# Side-chain replacements in an antibody against a bacterial DUF1659 protein

The site on this bacterial DUF1659 domain-containing protein poses a problem of mixed chemistry. A helix carries acidic and hydrophobic side chains close together, while the neighboring strands and loops add basic, polar and aromatic groups. An antibody Fv has to cover the nonpolar surface without stranding the charges beside it.

Target sequence: MAVVEKDKNTQILYKVQTGTSAGDNSPTYSTRTLSNISPDITTADALELGQAVGSLQKFPLGSVYLRNTVEVVAGE

Starting antibody: VH: EVQLVESGGGLVQPGGSLRLSCATSGFTYSLLFMSWVRQPPGKALEWLGFILQIPRISTTEYSASVKGRFSISRDNSQSILYLQMNTLRAEDSATYYCARAQPRQIALGYWGQGTSVTVSS VL: DIVMTQSPSSLAVSAGEKVTMSCKSSQSYLYDDGIDDYLAWYQQKPGQSPKLLIYWDDERASGVPDRFTGSGSGTDFTLTINGVQAEDLAVYYCKQEVGSHTFGGGTKLELK

Numbering is sequential along each chain. All structures and outcomes here come from computational prediction, and none is measured.

Initially, heavy CDR-H2 lies against target Asp45, Glu48 and Leu49, and light CDR-L1 reaches Thr18, Arg32 and the Gln57 to Phe59 loop. Each mutant is built on the running best and compared with it.

## Light Tyr38Phe

Light Tyr38Phe scores level with the starting design and is not kept. Removing the hydroxyl costs this CDR-L1 residue its hydrogen bond to target Gln57, and the ring settles against Lys58 and Phe59 instead. The new packing may offset the lost bond.

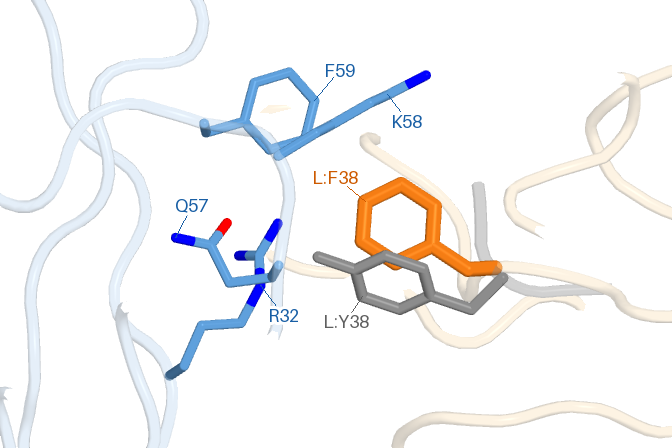
Light Tyr38Phe near target Gln57, Lys58 and Phe59, with the old side chain gray, the new one orange and target residues blue. Here and below, any dashes link polar atoms that lie close in one sampled model; the discussion ignores those that don't recur across predictions.

## Heavy Arg104Val and light Tyr31Glu/Asp33Thr

Heavy Arg104Val with light Tyr31Glu/Asp33Thr is predicted to bind worse, and the model finds no reliable placement for it. Beforehand, light Tyr31 rests on target Arg32, light Asp33 hydrogen-bonds to Thr18, and heavy Arg104 only grazes the helix. Disturbing the CDR-L1 contacts is a plausible cause, though no replacement is isolated.

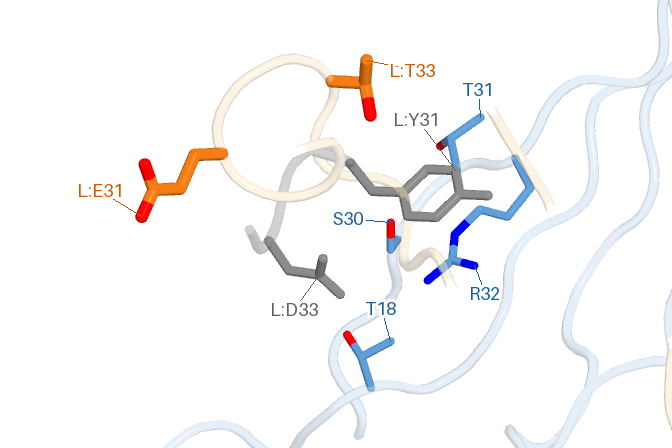
Light Tyr31Glu/Asp33Thr laid onto the earlier pose, near target Thr18 and Arg32.

## Heavy Ile57Asp

Heavy Ile57Asp is computed to be unfavorable. The CDR-H2 isoleucine lies against target Ile41, Asp45 and Leu49, whereas the mutant has no dependable pose. A carboxylate here probably sacrifices hydrophobic contact while repelling Asp45.

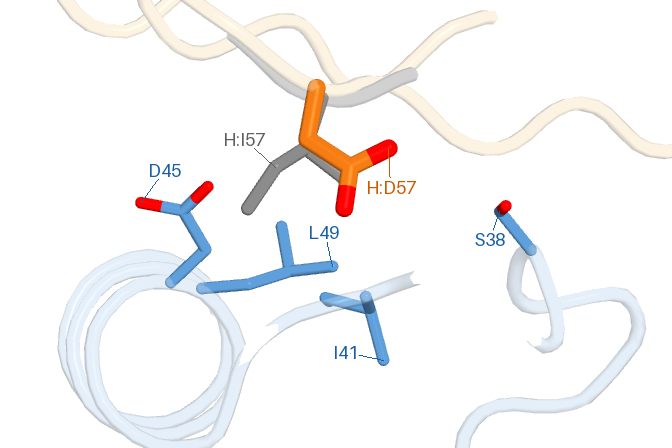
Heavy Ile57Asp beside target Ile41, Asp45 and Leu49.

## Heavy Ile57His/Arg104Ile and light Asp32Lys

Heavy Ile57His/Arg104Ile with light Asp32Lys leaves predicted binding about unchanged and is set aside. Heavy His57 gives up target Leu49 but keeps Ile41 and hydrogen-bonds to Asp45, suggesting that a donor fits here better than an acid. The other replacements make little contact. Elsewhere, heavy Glu61 gains a hydrogen bond to target Asn36, and light Asp33 loses its bond to Thr18.

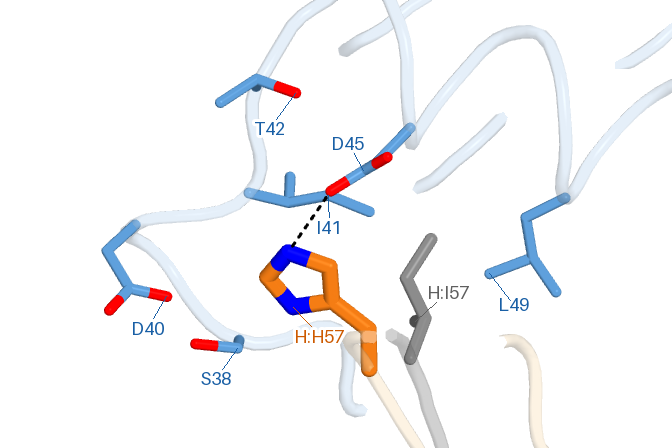
Heavy Ile57His beside target Ile41, Asp45 and Leu49.

## Heavy Leu31Ile/Ile57Val/Arg104Gly

Heavy Leu31Ile/Ile57Val/Arg104Gly scores above the starting design and becomes the running best. Ile31 loses the leucine's steady contact with target Ala52 and Leu56, and Val57 keeps Ile41 and Asp45 but no longer reaches Leu49. Gly104, like the arginine, just skims the helix end. These contacts do not explain the gain, and no single replacement can be credited.

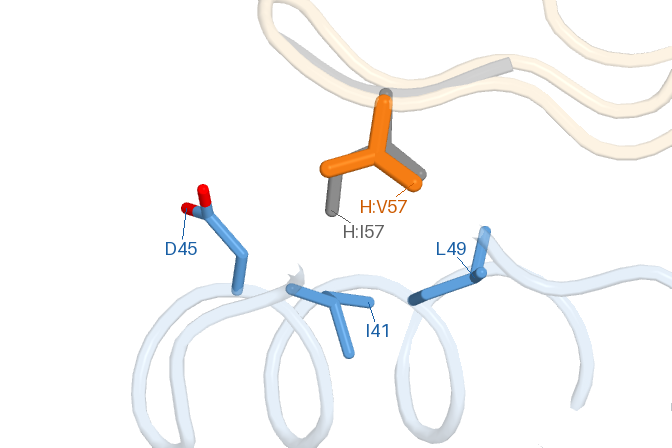
Heavy Ile57Val beside target Ile41, Asp45 and Leu49.

## Light Gly34Asp

Light Gly34Asp is expected to reduce affinity. The CDR-L1 glycine has no stable target contact, and the aspartate merely brushes target Arg32. In this loop, it may give up glycine's backbone freedom without earning a salt bridge.

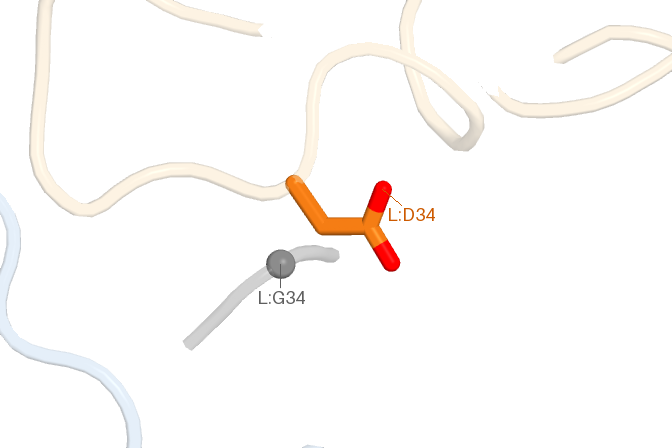
Light Gly34Asp, with the old binder laid onto the new pose and no target residue close enough to draw.

## Heavy Leu32Phe and light Asp33Ser/Ile35Asn

Heavy Leu32Phe with light Asp33Ser/Ile35Asn is far less likely to bind, by the model, which cannot place it with confidence. In the running best, light Asp33 pairs with target Arg32 and hydrogen-bonds to Thr18, on which light Ile35 also rests. Serine removes the charge and asparagine the hydrophobic surface. Heavy Leu32 has no steady target contact, but a larger ring could also disturb CDR-H1.

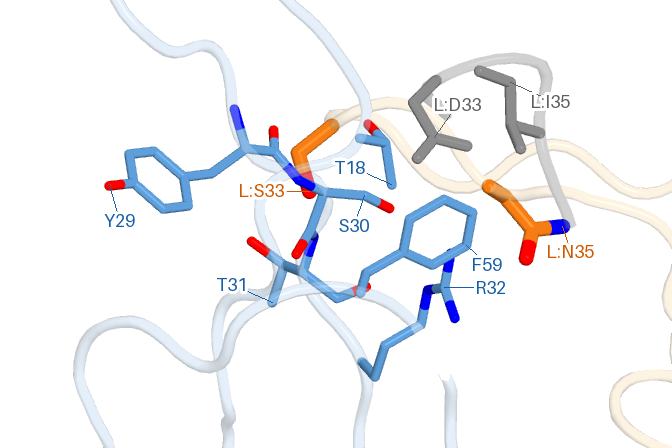
Light Asp33Ser/Ile35Asn laid onto the earlier pose, near target Thr18 and Arg32.

## Heavy Ile54Leu

Heavy Ile54Leu scores below the running best. The isoleucine sits against target Glu48 and Leu49, while its isomer leaves the pose uncertain. Because hydrophobicity hardly changes, shape is the likelier cause: this CDR-H2 position may prefer a branch at the beta carbon.

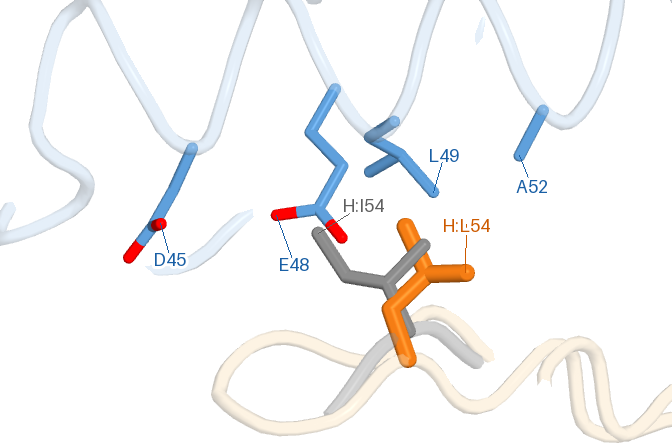
Heavy Ile54Leu beside target Glu48 and Leu49.

## Heavy Leu32Val/Ile54Glu/Arg56Trp

Heavy Leu32Val/Ile54Glu/Arg56Trp is computed to be strongly unfavorable, with no trustworthy pose. Trp56 cannot reproduce the arginine's salt bridge to target Asp45, and Glu54 puts an acid where isoleucine touched Glu48 and Leu49. Both changes plausibly conflict with the acidic helix, although their effects cannot be separated from that of Val32, at a position without steady contact.

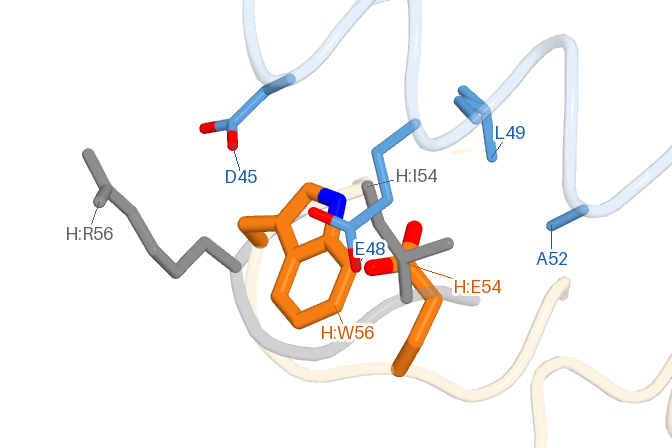
Heavy Ile54Glu/Arg56Trp laid onto the earlier pose, near target Asp45 and Glu48.

## Heavy Leu52Phe

Heavy Leu52Phe is predicted to bind worse. The CDR-H2 leucine touches target Leu34, Leu49 and Val53, while the ring leaves Leu34 and extends to Ala52 and Leu56. Heavy Phe33 loses its own contact with Leu56, so the added bulk may displace a useful neighbor. A new hydrogen bond from heavy Glu61 to target Asn36 does not make up the difference.

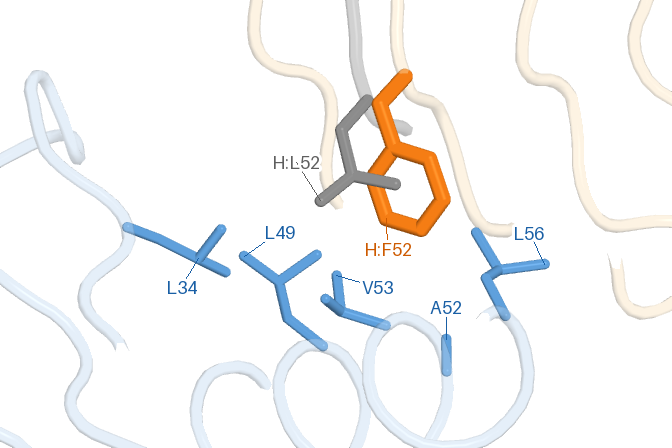
Heavy Leu52Phe among target Leu34, Leu49, Ala52, Val53 and Leu56.

## Heavy Ile106Met

Heavy Ile106Met is expected to enhance affinity and is carried forward. The CDR-H3 isoleucine meets target Leu56 through a backbone hydrogen bond, whereas methionine packs against that residue. A flexible, unbranched chain probably fits this hydrophobic patch more easily, even though heavy Leu52 loses touch with target Leu34.

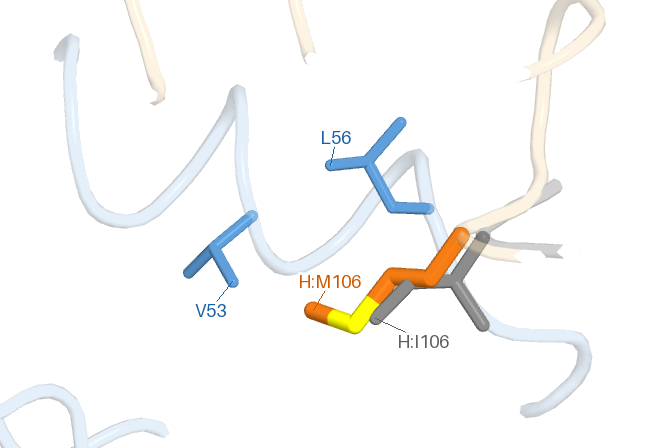
Heavy Ile106Met beside target Val53 and Leu56.

## Heavy Thr59Ile/Gln105Pro and light Asp37Pro

Heavy Thr59Ile/Gln105Pro with light Asp37Pro scores below the running best. Heavy Ile59 trades target Leu34 for Leu49 and drops the threonine's hydrogen bond to the Asn36 backbone. Light Pro37 loses both the aspartate's salt bridge to Arg32 and its packing on Lys58 and Phe59. Heavy residue 105 remains marginal. The missing polar contacts may be responsible, as may loop strain from proline.

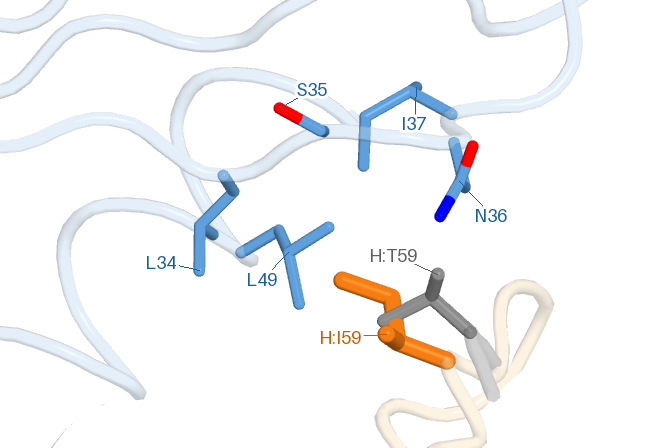
Heavy Thr59Ile near target Leu34, Asn36, Ile37 and Leu49.

## Heavy Val57Tyr/Gln105Ile/Met106Glu

Heavy Val57Tyr/Gln105Ile/Met106Glu is less likely to bind, by the model. Where Val57 touches only target Leu49, tyrosine also spreads over Ile37, Ile41 and Asp45 and hydrogen-bonds to the Ser38 backbone. Ile105 stays peripheral, and Glu106 retains contact with Leu56 and adds a backbone hydrogen bond. The richer contacts do not explain the decline, but placing a charge against Leu56 might.

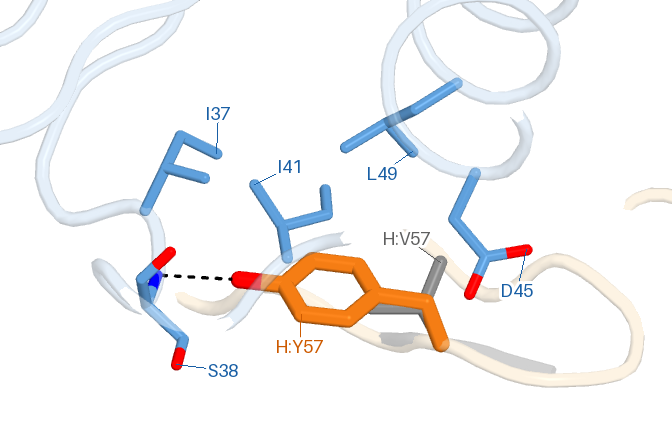
Heavy Val57Tyr near target Ile37, Ser38, Ile41, Asp45 and Leu49.

## Heavy Ile54Thr and light Gly34Asp/Ile35Arg

Heavy Ile54Thr with light Gly34Asp/Ile35Arg is predicted to bind better and becomes the running best. Heavy Thr54 keeps the beta branch, gives up target Leu49 and hydrogen-bonds to Glu48, while nearby heavy Arg56 gains hydrogen bonds to Glu48 and the Ala44 backbone. Light Asp34 forms a salt bridge with Arg32, which light Tyr31 no longer packs against, and light Arg35 leaves the isoleucine's place on Phe59. Since Gly34Asp alone was unfavorable in an earlier background, its value seems to depend on its neighbors.

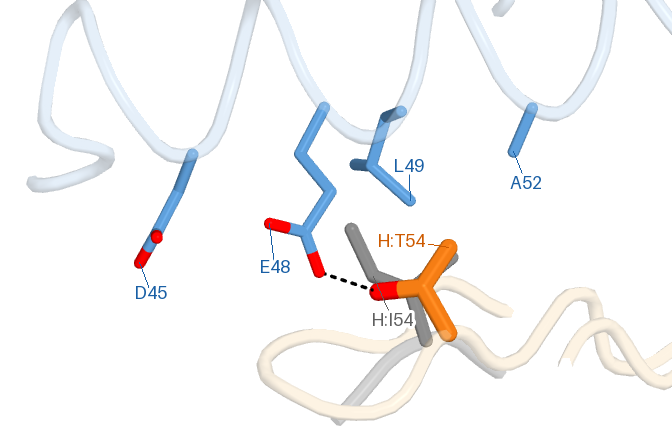
Heavy Ile54Thr beside target Asp45, Glu48 and Leu49.

## Light Tyr31Ser

Light Tyr31Ser is computed to be neutral and is not adopted. By now the tyrosine only brushes target Arg67, so serine's lack of contact probably costs little. Heavy Met106 loses contact with target Val53, and light Asp32 with Thr31, without evident penalty.

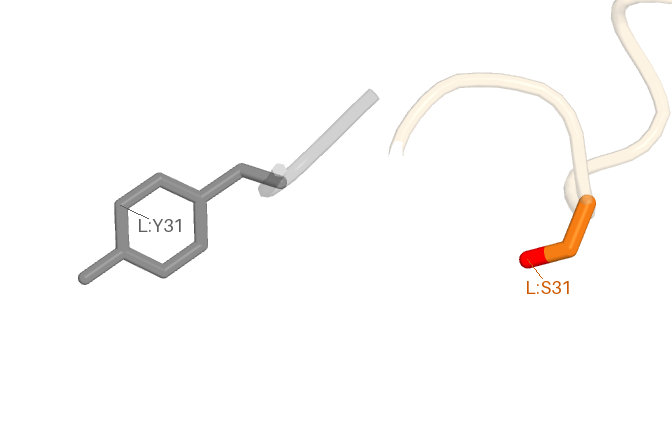
Light Tyr31Ser, with the old binder laid onto the new pose and no target residue close enough to draw.

## Heavy Ile31Asn

For heavy Ile31Asn, the model expects reduced affinity. In the running best, this CDR-H1 isoleucine covers target Ala52 and Leu56, but asparagine holds no steady contact. A polar amide presumably suits that nonpolar surface poorly. Heavy Arg56 also slips from target Ala44, and heavy Met106 from Val53.

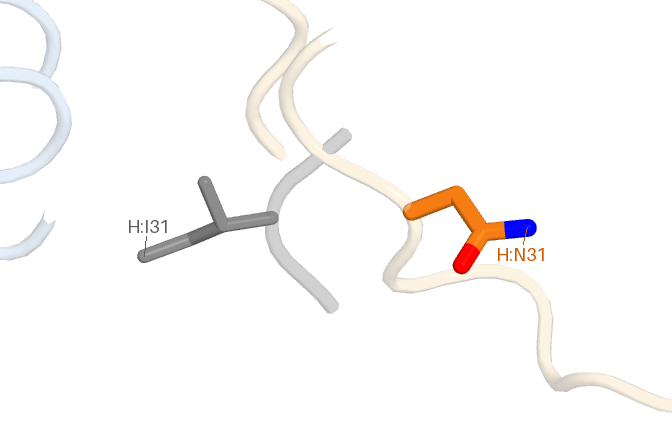
Heavy Ile31Asn, with the old binder laid onto the new pose and no target residue close enough to draw.

## Heavy Thr54His/Met106Val and light Asp33Thr

Heavy Thr54His/Met106Val with light Asp33Thr scores far below the running best and yields no credible pose. Heavy Thr54 had hydrogen-bonded to target Glu48 and heavy Met106 had covered Val53 and Leu56, while light Asp33 hardly reached Ser30. Histidine may be too bulky and valine too short, but neither is tested alone.

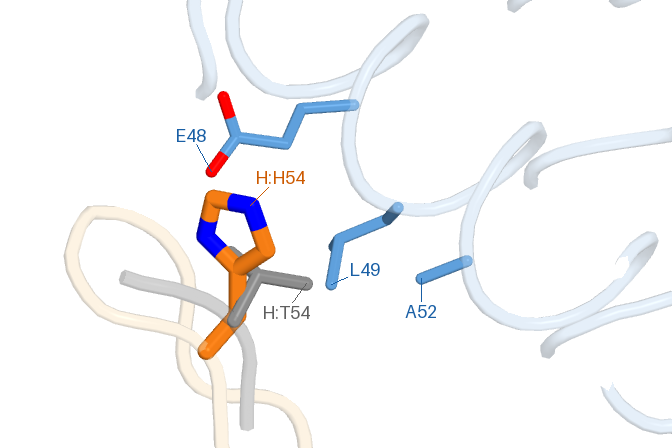
Heavy Thr54His laid onto the earlier pose, near target Glu48, Leu49 and Ala52.

## Heavy Ser58His/Gly104Leu and light Asp32Glu

Heavy Ser58His/Gly104Leu with light Asp32Glu is computed to be unfavorable. Both heavy positions remain at the fringe of the interface, so their added bulk gains no packing. Light Glu32 loses the aspartate's contact with target Thr31, and heavy Met106 leaves Val53. The same losses were harmless with light Tyr31Ser, so the cause is unclear.

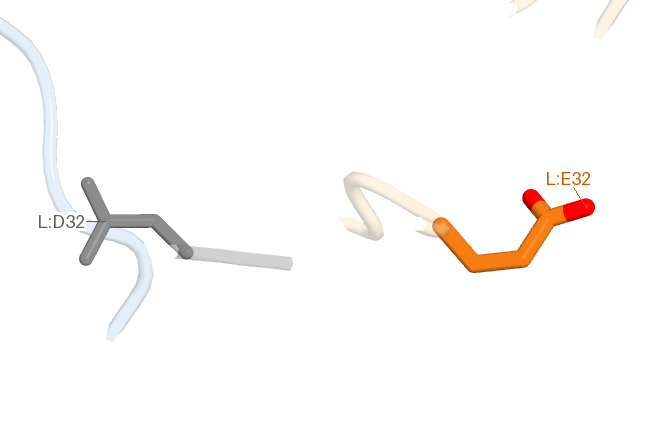
Light Asp32Glu, with the old binder laid onto the new pose and no target residue close enough to draw.

## What this target wants from a binder

The best design overall combines heavy Leu31Ile/Ile54Thr/Ile57Val/Arg104Gly/Ile106Met with light Gly34Asp/Ile35Arg. It is predicted to bind far better than the starting antibody, with moderate confidence in the modelled interface.

Final antibody: VH: EVQLVESGGGLVQPGGSLRLSCATSGFTYSILFMSWVRQPPGKALEWLGFILQTPRVSTTEYSASVKGRFSISRDNSQSILYLQMNTLRAEDSATYYCARAQPGQMALGYWGQGTSVTVSS VL: DIVMTQSPSSLAVSAGEKVTMSCKSSQSYLYDDDRDDYLAWYQQKPGQSPKLLIYWDDERASGVPDRFTGSGSGTDFTLTINGVQAEDLAVYYCKQEVGSHTFGGGTKLELK

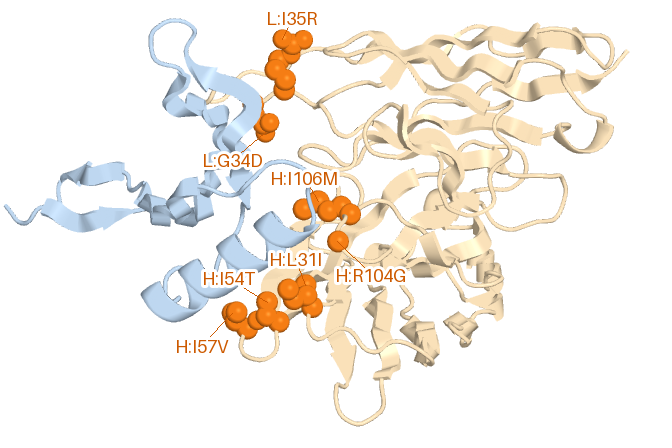
The final complex, with the target pale blue, the binder pale orange and side chains that differ from the start as orange spheres.

The predictions favor nonpolar side chains of fitting size over target Leu49, Ala52, Val53 and Leu56. Heavy Ile31, Phe33, Leu52 and Met106 supply them, and methionine at 106 is the only gain traced to a single replacement. Beside target Asp45 and Glu48, the favored arrangement is the positive charge of heavy Arg56, flanked by compact, beta-branched Thr54 and Val57.

On the light chain, Asp34 and Asp37 pair with target Arg32, while aromatic Tyr38 and Trp56 meet the Gln57 to Phe59 loop. The hydroxyl at light 38 appears dispensable in the starting design, as does the ring at light 31 in the final one.

The predictions argue against an acid at heavy 57, asparagine at heavy 31, phenylalanine at heavy 52 and leucine at heavy 54. Less directly, they discourage removing the charges that face target Asp45 and Arg32. They favor matching shape and charge over simply adding bulk or contacts.